The starting design is an 85-residue minibinder that sits against the bacterial ribonuclease VapC, mainly through its second and third helices and the loop between them. All structures and binding effects described here are computed, and none has been measured.

Target sequence: MTDIYAESSAVLRWLLGAPNADQIEELLASAARITTSAITSPEVGRTLRRLVATQALSPEARDRAWVRFKSAIAHWTVYAVTDEVLARVSEVFPGEPLRTVDAIHLATAAQYGAEIGVPLVVSTDDRVKRNALGLGLLVSDSL

Starting binder sequence: HDDDDEERRRRFLNGGGLKNLLLNLPHAPDDVFDAIREFKEKADENLSDPEKIEELIDELEEKIGNGDPDIDRFIRELRRELRPQ

Structure prediction before any mutation:
């Protein structure tokens, strides 16, 4: 069984029933342990708020997605955004360019890999996936 | 036909298609999302008028286009979904 690092793009798609949500759910359900960054919660919350603001999501659907997320993350291992992670974020990654929040996820997953064991990074973002491979992590390529 | 296009546009804008497309922009600034909301409101009032829809997309592109490939892709896909079939 493999540990998973759940990156925000996959989490949001899972919560909101995007076309690949069933695939993501299968990956999450098969994991020995699900890990993520503390930055994931505000990413989810801010994205849900923005979807309501654009009228692309109802407030009721936002509230249901948030409850589902909070219930799930209570069983996940959530890593703080430490000074060590932030220092790594400022250095070059193998597949630039990256957004800062994407770099936080990658630095966190890489640190987990070095200290615990190489995780499967579950993401739908091509830049995140490309960089995870370059860092020696496992990647959910089919997403 | 024209009635099929109007219903397709309605479904995309209000039935989840736009939501799924917005998931590709989670890091865009809030003023980009404000512009998209304004676009949606005007597009919803003009579903049967493809020339007006194209004009609204052009205006949105002018407001939010800045060379960001995620925004460029969003605009391209939005145009594809809403154009006459």
């Amino acid at each position: 069984m493999t540990d998973i690092y759940a990156e925000s793009s996959a989490v949001l798609r899972w919560l909101l029933g995007a076309p690949n949500a069933d695939q993501i759910e299968e990956l999450l359900a098969s994991a020995a342990r699900i890990t993520t960054s503390a930055i994931t919660s505000p990413e989810v919350g801010r994205t849900l708020r923005r979807l309501v603001a654009t009228q692309a999501l109802s407030p009721e659907a936002r509230d249901r997605a948030w409850v589902r997320f909070k219930s799930a993350i209570a069983h996940w291992t959530v890593y703080a955004v430490t000074d060590e992670v932030l220092a790594r974020v400022s250095e070059v990654f193998p597949g630039e360019p990256l957004r800062t929040v994407d770099a936080i996820h990658l630095a966190t997953a890489a640190q987990y890999g070095a200290e615990i064991g190489v995780p499967l990074v579950v993401s739908t973002d091509d830049r995140v996936k490309r960089n995870a491979l370059g860092l020696g992590l496992l990647v959910s390529d089919s997403l | 036909h024209d009635d099929d296009d109007e219903e397709r546009r309605r479904r995309f804008l209000n039935g989840g298609g736009l939501k799924n497309l917005l998931l590709n922009l989670p890091h865009a600034p809030d003023d980009v999302f404000d512009a998209i909301r304004e676009f949606k409101e005007k597009a919803d009032e003009n579903l049967s008028d493809p020339e007006k829809i194209e004009e609204l997309i052009d205006e949105l592109e002018e407001k939010i286009g800045n060379g960001d490939p995620d925004i460029d892709r969003f605009i391209r896909e939005l145009r594809r979904e809403l154009r006459p079939q």

On binder helix 2, Lys19 and Leu22 lie against target Leu51, while Leu23 and Asn24 meet target Arg13. The loop and helix 3 gather around target Arg50, and binder Phe33, Arg37 and Lys40 continue the interface across target Thr54 and Gln55. Farther along the binder, Asp68 and Asp70 pair with target Arg99, with Asp70 also reaching target Arg127. Each variant alters the binder and is compared with the current lead, initially the starting design.

Changing aspartate 70 to phenylalanine is computed to be strongly unfavorable. The aspartate, on helix 5, forms salt bridges with target Arg99 and Arg127, whereas the variant cannot be placed reliably on the target. An uncharged ring is probably a poor replacement for a carboxylate between positive side chains.

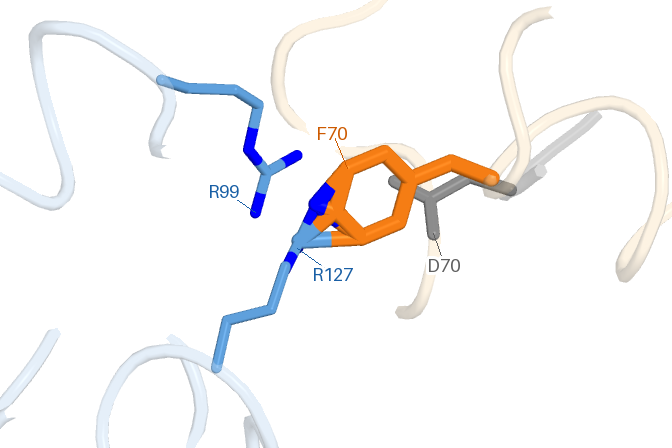
Binder aspartate 70 to phenylalanine, with the old side chain in gray, the new one in orange, and target Arg99 and Arg127 in blue. In every panel, a dashed line is a polar contact in that particular model; the text follows the consensus of the predictions, so the two can differ.

A variant combining alanine 28 to glutamate with lysine 40 to glutamine is computed to be highly unfavorable. In the current lead, loop residue Ala28 grazes target Arg50, and Lys40 on helix 3 rests against target Gln55. No dependable arrangement of the complex emerges, so neither substitution can be singled out.

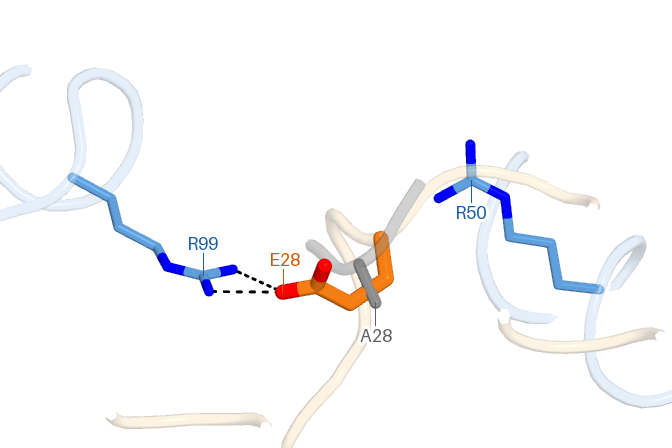
Binder alanine 28 to glutamate, with target Arg50 and Arg99.

Substituting the same positions differently, alanine 28 to glycine and lysine 40 to leucine, is also computed to be very unfavorable. The binder's placement is again uncertain. Glycine may loosen the loop beside target Arg50, and leucine removes a long, charged side chain near target Gln55, but the effects are not separable.

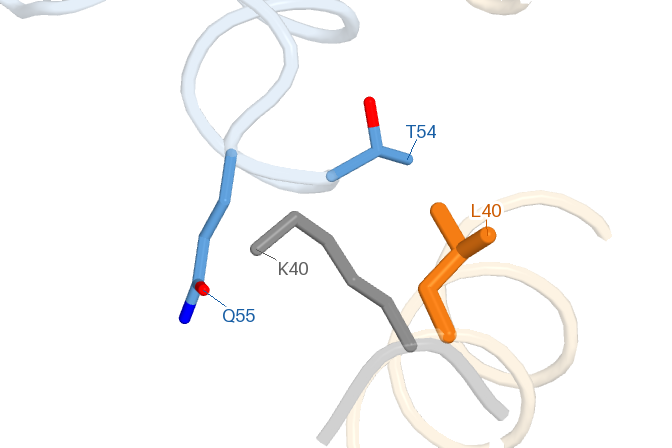
Binder lysine 40 to leucine, beside target Thr54 and Gln55.

The substitution of lysine 19 to alanine is computed to be favorable, and this variant becomes the current lead. The helix 2 position gives up a hydrogen bond to the backbone of target Leu16 but still touches target Leu51 and Ala56. Binder Leu18 now reaches target Ala56, binder Leu23 meets target Leu12, and the backbone of binder Pro29 bonds to target Arg50, although binder Asp68 loses its salt bridge. A small side chain plausibly lets the helix settle against this nonpolar surface.

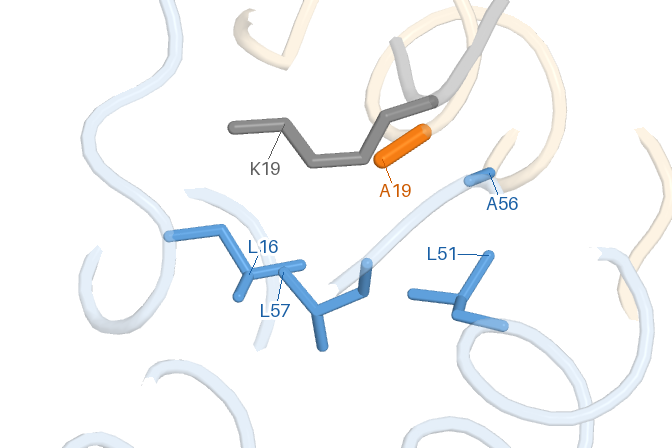
Binder lysine 19 to alanine, among target Leu16, Leu51, Ala56 and Leu57.

With Ala19 carried forward, lysine 40 to threonine is computed to be strongly unfavorable. The lysine lies along target Gln55 and hydrogen bonds to its backbone, while threonine only skims target Thr54 and Gln55. The bond from binder Pro29 to target Arg50 also disappears. Threonine appears too short to span the gap.

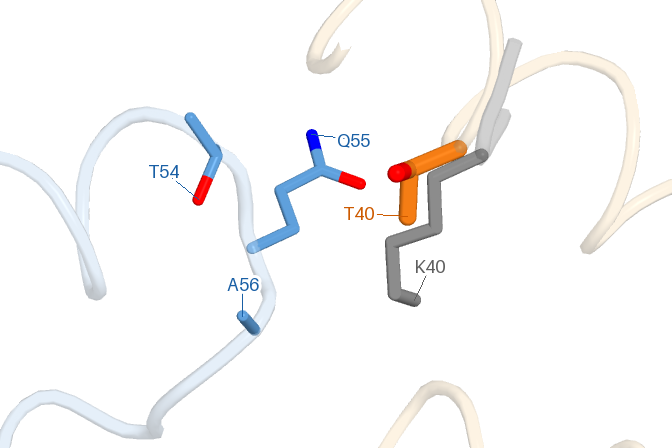
Binder lysine 40 to threonine, with target Thr54, Gln55 and Ala56.

Together, aspartate 30 to glutamine and arginine 37 to histidine are computed to be highly unfavorable. On helix 3 of the current lead, Asp30 forms a salt bridge with target Arg50 and Arg37 leans on target Thr54. The variant yields no trustworthy bound structure. Loss of the charge pair is a reasonable explanation, though the histidine may contribute.

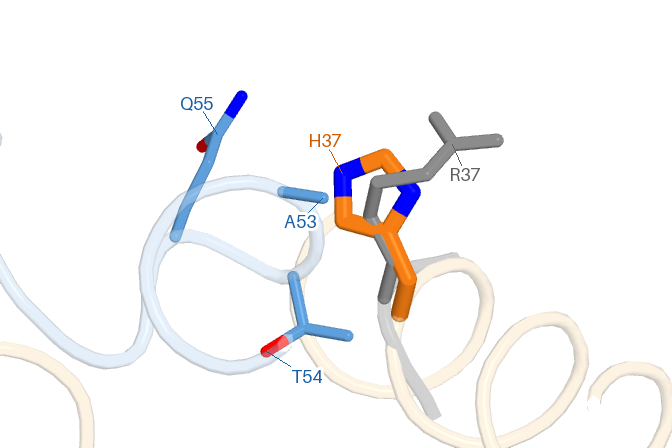
Binder arginine 37 to histidine, near target Ala53, Thr54 and Gln55.

Pairing proline 26 to isoleucine with glutamate 41 to lysine is computed to be favorable, and both substitutions enter the current lead. In the loop, Ile26 keeps the backbone hydrogen bond to target Arg50 and adds contact with target Thr47. On helix 3, Lys41 scarcely reaches target Gln55, to which the glutamate was hydrogen bonded, while binder Lys40 gains contact with target Ala56. The added nonpolar contact may help, but the gain belongs to the pair.

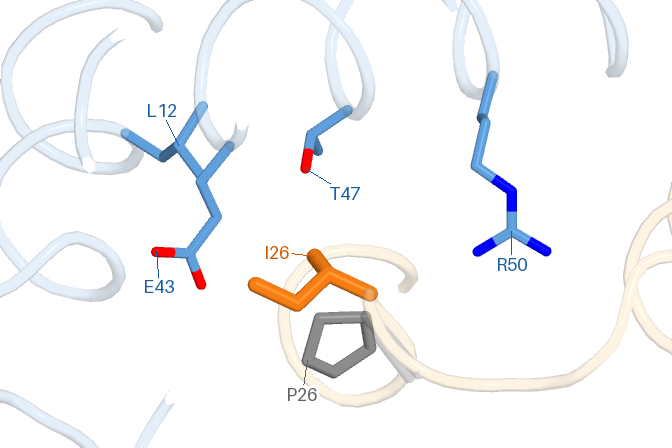
Binder proline 26 to isoleucine, with target Leu12, Glu43, Thr47 and Arg50.

The double substitution of leucine 23 to alanine and isoleucine 26 to alanine is computed to be very unfavorable. Leu23 covers target Leu12, Arg13 and Leu16, of which alanine reaches only Leu12. Ala26 retains the partners of the isoleucine. Elsewhere, binder Leu22 leaves target Thr54 and binder Asp70 approaches the like charge of target Asp125. Reduced nonpolar burial probably outweighs gains such as a salt bridge from binder Arg73 to target Asp126.

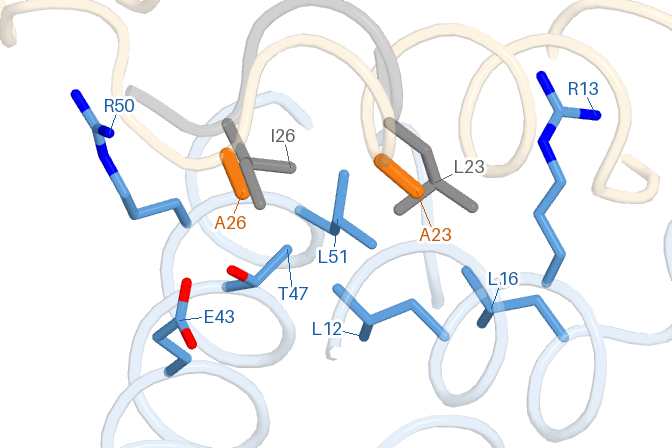
Binder leucine 23 to alanine and isoleucine 26 to alanine, with target residues including Leu12, Arg13, Leu16, Thr47 and Arg50.

For leucine 18 to isoleucine, the effect is computed to be strongly unfavorable. This helix 2 residue nearly loses its contact with target Ala56. Binder Leu22 and Lys40 also separate from target Thr54 and Ala56, respectively, although binder Ile26 gains target Leu12. Since the side chains are equal in size, branching next to the backbone may be what disturbs the fit.

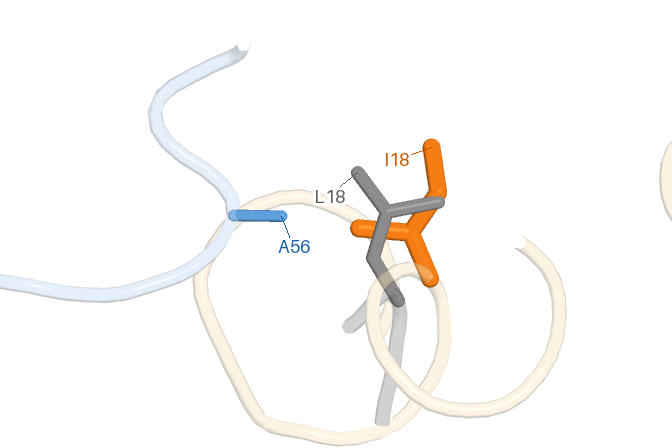
Binder leucine 18 to isoleucine, beside target Ala56.

Histidine 27 to asparagine, made alongside phenylalanine 33 to lysine, is computed to be highly unfavorable. His27 in the loop normally touches target Arg99, and Phe33 on helix 3 covers target Arg50 and Thr54. The variant has no reliable docked position. Lysine would bring positive charge close to target Arg50, but its share of the loss is unknown.

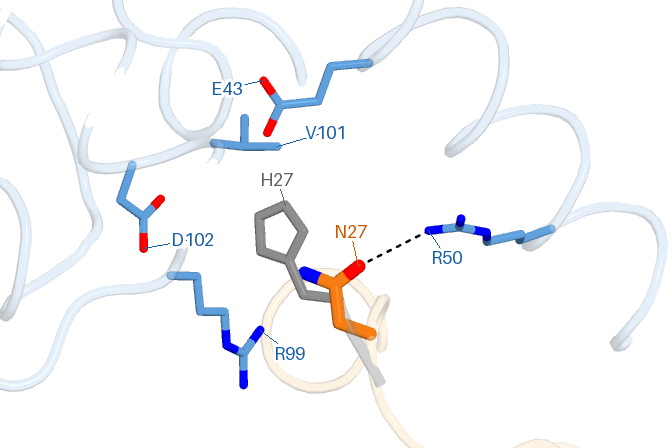
Binder histidine 27 to asparagine, with target Glu43, Arg50, Arg99, Val101 and Asp102.

On its own, phenylalanine 33 to leucine is computed to be unfavorable. Leucine stays on target Thr54 but no longer covers target Arg50, and the salt bridges of binder Asp70 are lost. New contacts from binder Ile26 to target Arg50 and Leu51 do not compensate. A broad aromatic face likely suits the arginine better than a smaller aliphatic group does.

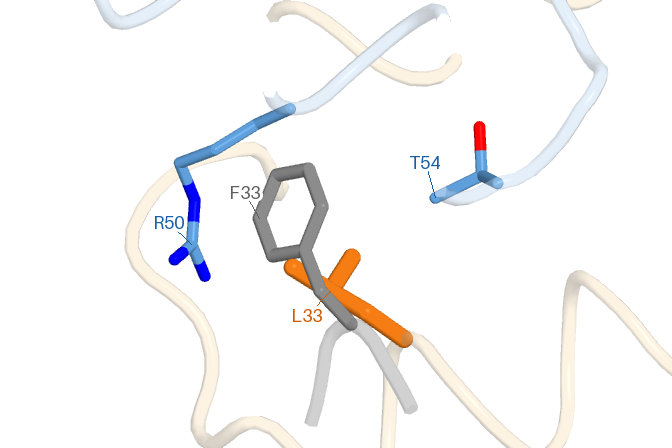
Binder phenylalanine 33 to leucine, next to target Arg50 and Thr54.

The variant carrying asparagine 20 to tyrosine and aspartate 70 to glycine is computed to be unfavorable. On helix 2, Asn20 touches only target Ala18, whereas tyrosine spreads from target Leu16 through Pro19 and hydrogen bonds to the backbone of Leu16 and Gly17. Gly70, however, has no persistent contact to replace the salt bridges with target Arg99 and Arg127. That loss may dominate, leaving the value of tyrosine alone unresolved.

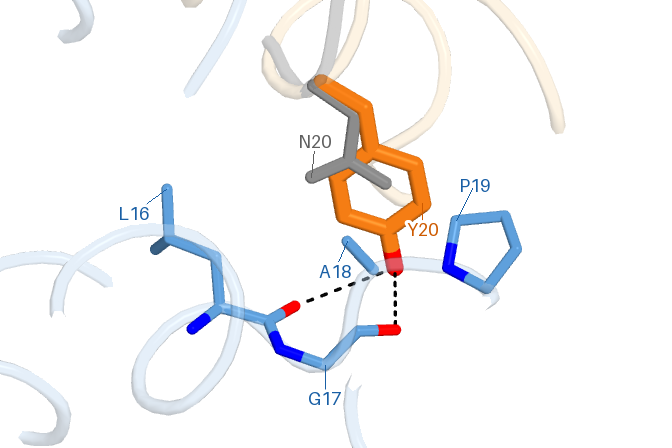
Binder asparagine 20 to tyrosine, along target Leu16, Gly17, Ala18 and Pro19.

Changing leucine 22 to phenylalanine is computed to be very unfavorable. From helix 2, the ring preserves leucine's contacts with target Leu51 and Thr54 and adds target Ala56. These contacts do not explain the result, although a larger, more rigid side chain may fit the site poorly.

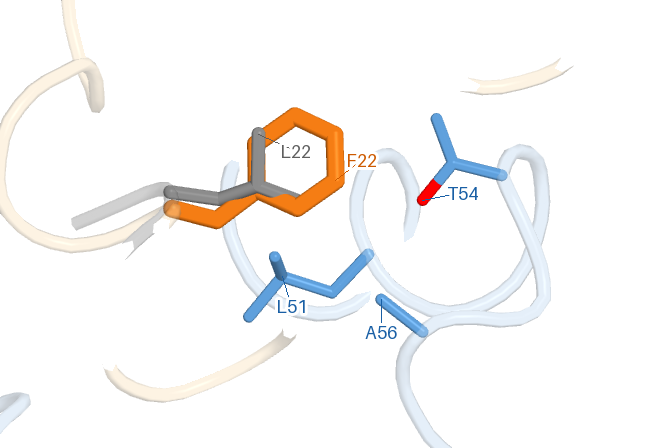
Binder leucine 22 to phenylalanine, with target Leu51, Thr54 and Ala56.

Alanine 19 to glutamate is computed to be strongly unfavorable as well. Either residue touches target Ala56, but with glutamate, binder Leu23 loses target Leu12 and binder Lys40 loses target Ala56. Alanine is thus preferred to both lysine and glutamate, suggesting that this site disfavors long side chains of either charge.

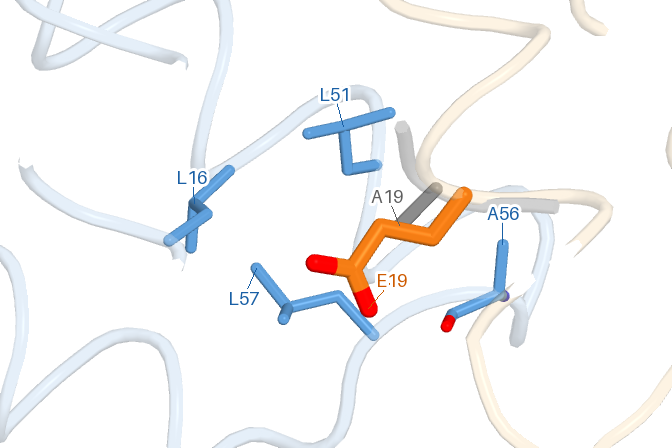
Binder alanine 19 to glutamate, among target Leu16, Leu51, Ala56 and Leu57.

The charge reversal of arginine 37 to aspartate is computed to be highly unfavorable. The position still contacts target Thr54, yet binder Leu22 parts from that residue and binder Lys40 from target Ala56. Aspartate is short and a poor helix former, so it may alter how helix 3 sits.

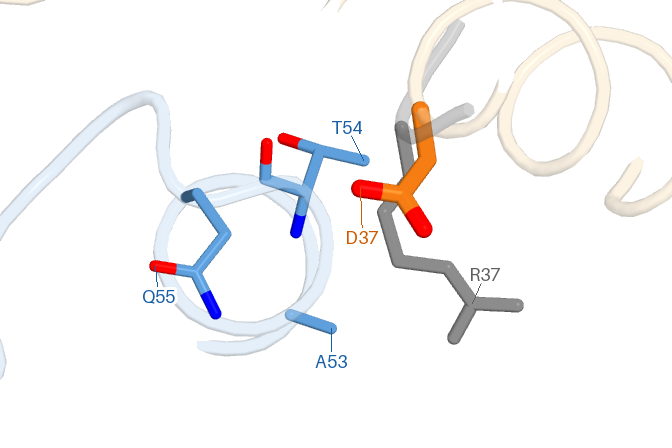
Binder arginine 37 to aspartate, near target Ala53, Thr54 and Gln55.

In the loop, isoleucine 26 to methionine is computed to be favorable and is carried into the current lead. The backbone hydrogen bond to target Arg50 persists, while the side chain trades target Thr47 for target Leu12 and Glu43. Neighboring binder His27 also gains contact with that glutamate. The flexible, unbranched methionine seems to reach surface that isoleucine covers less easily.

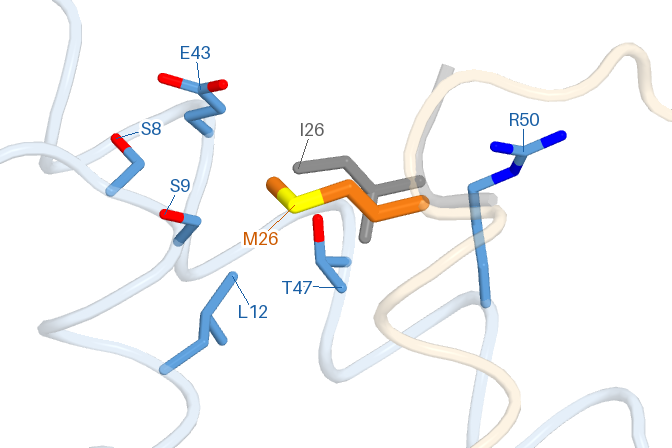
Binder isoleucine 26 to methionine, with target Ser8, Ser9, Leu12, Glu43, Thr47 and Arg50.

Combining asparagine 20 to aspartate with arginine 37 to glutamine is computed to be roughly neutral, so the current lead is retained. Asp20 exchanges contact with target Ala18 for a salt bridge and a backbone hydrogen bond to target Arg13. Gln37 stays on target Thr54 and bonds to the backbone of target Ala53. Binder Leu23 loses target Leu16, which may offset these polar gains.

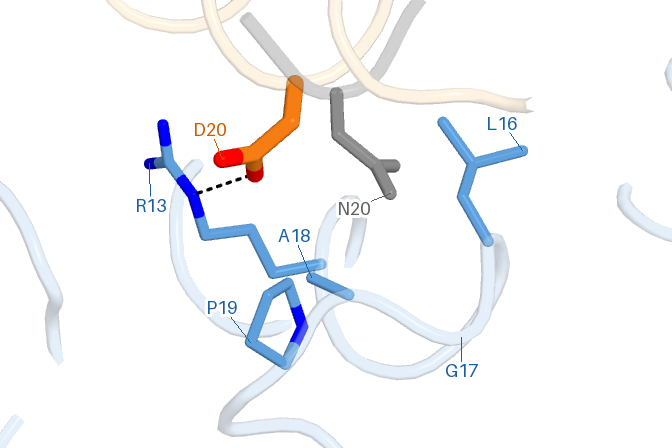
Binder asparagine 20 to aspartate, with target Arg13 and Leu16 through Pro19.

The substitution of leucine 23 to histidine is computed to be strongly unfavorable. Histidine meets the same target residues, Leu12, Arg13 and Leu16, and binder Asp68 even gains salt bridges to target Arg99 and Arg127, so contacts alone do not account for the loss. Burying a polar ring against leucines is a plausible cost.

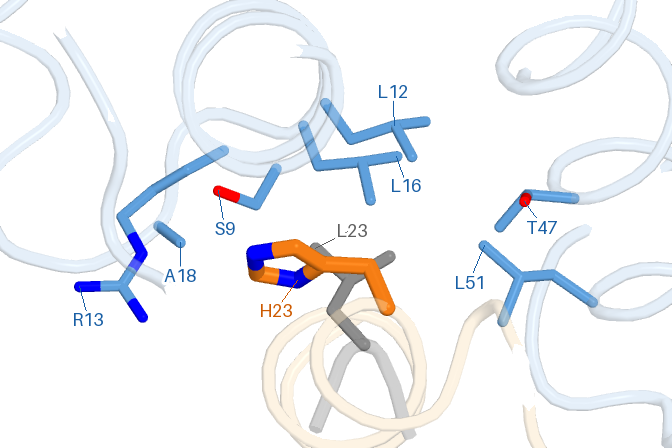
Binder leucine 23 to histidine, with target residues including Leu12, Arg13 and Leu16.

The best design overall carries lysine 19 to alanine, proline 26 to methionine and glutamate 41 to lysine. It is computed to be far more favorable than the starting design, and its interface is predicted with confidence.

Final binder sequence: HDDDDEERRRRFLNGGGLANLLLNLMHAPDDVFDAIREFKKKADENLSDPEKIEELIDELEEKIGNGDPDIDRFIRELRRELRPQ

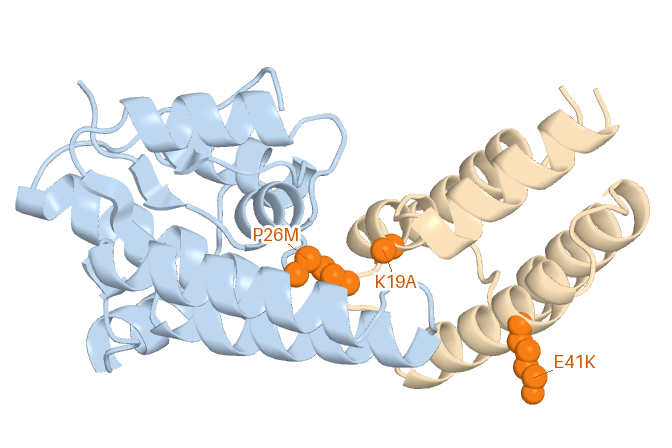
The whole final complex, with the target in pale blue, the binder in pale orange, and side chains that differ from the start as orange spheres.

Against this target, the predictions favor a closely fitted nonpolar face on binder helix 2. A small Ala19 sits against target Ala56 and Leu57, with leucines at binder positions 18, 22 and 23 covering the surface around target Ala56, Leu51 and Leu12, respectively. In the binder loop, methionine is the preferred residue among those tried at position 26, and the backbone at positions 26, 28 and 29 hydrogen bonds to target Arg50.

The predictions also favor keeping the partners of the target's arginines: aromatic Phe33 and, less certainly, acidic Asp30 at target Arg50, and acidic Asp70 at target Arg99 and Arg127. Binder position 40 is best left as a lysine that can reach the backbone of target Gln55. The binder changes to avoid are a long charged residue at 19, branching near the backbone at 18 or 40, an aromatic ring at 22, a polar ring at 23, aspartate at 37 and loss of charge at 70. Additional contacts do not by themselves improve predicted binding, which appears to depend more on each side chain matching the shape and polarity of its site.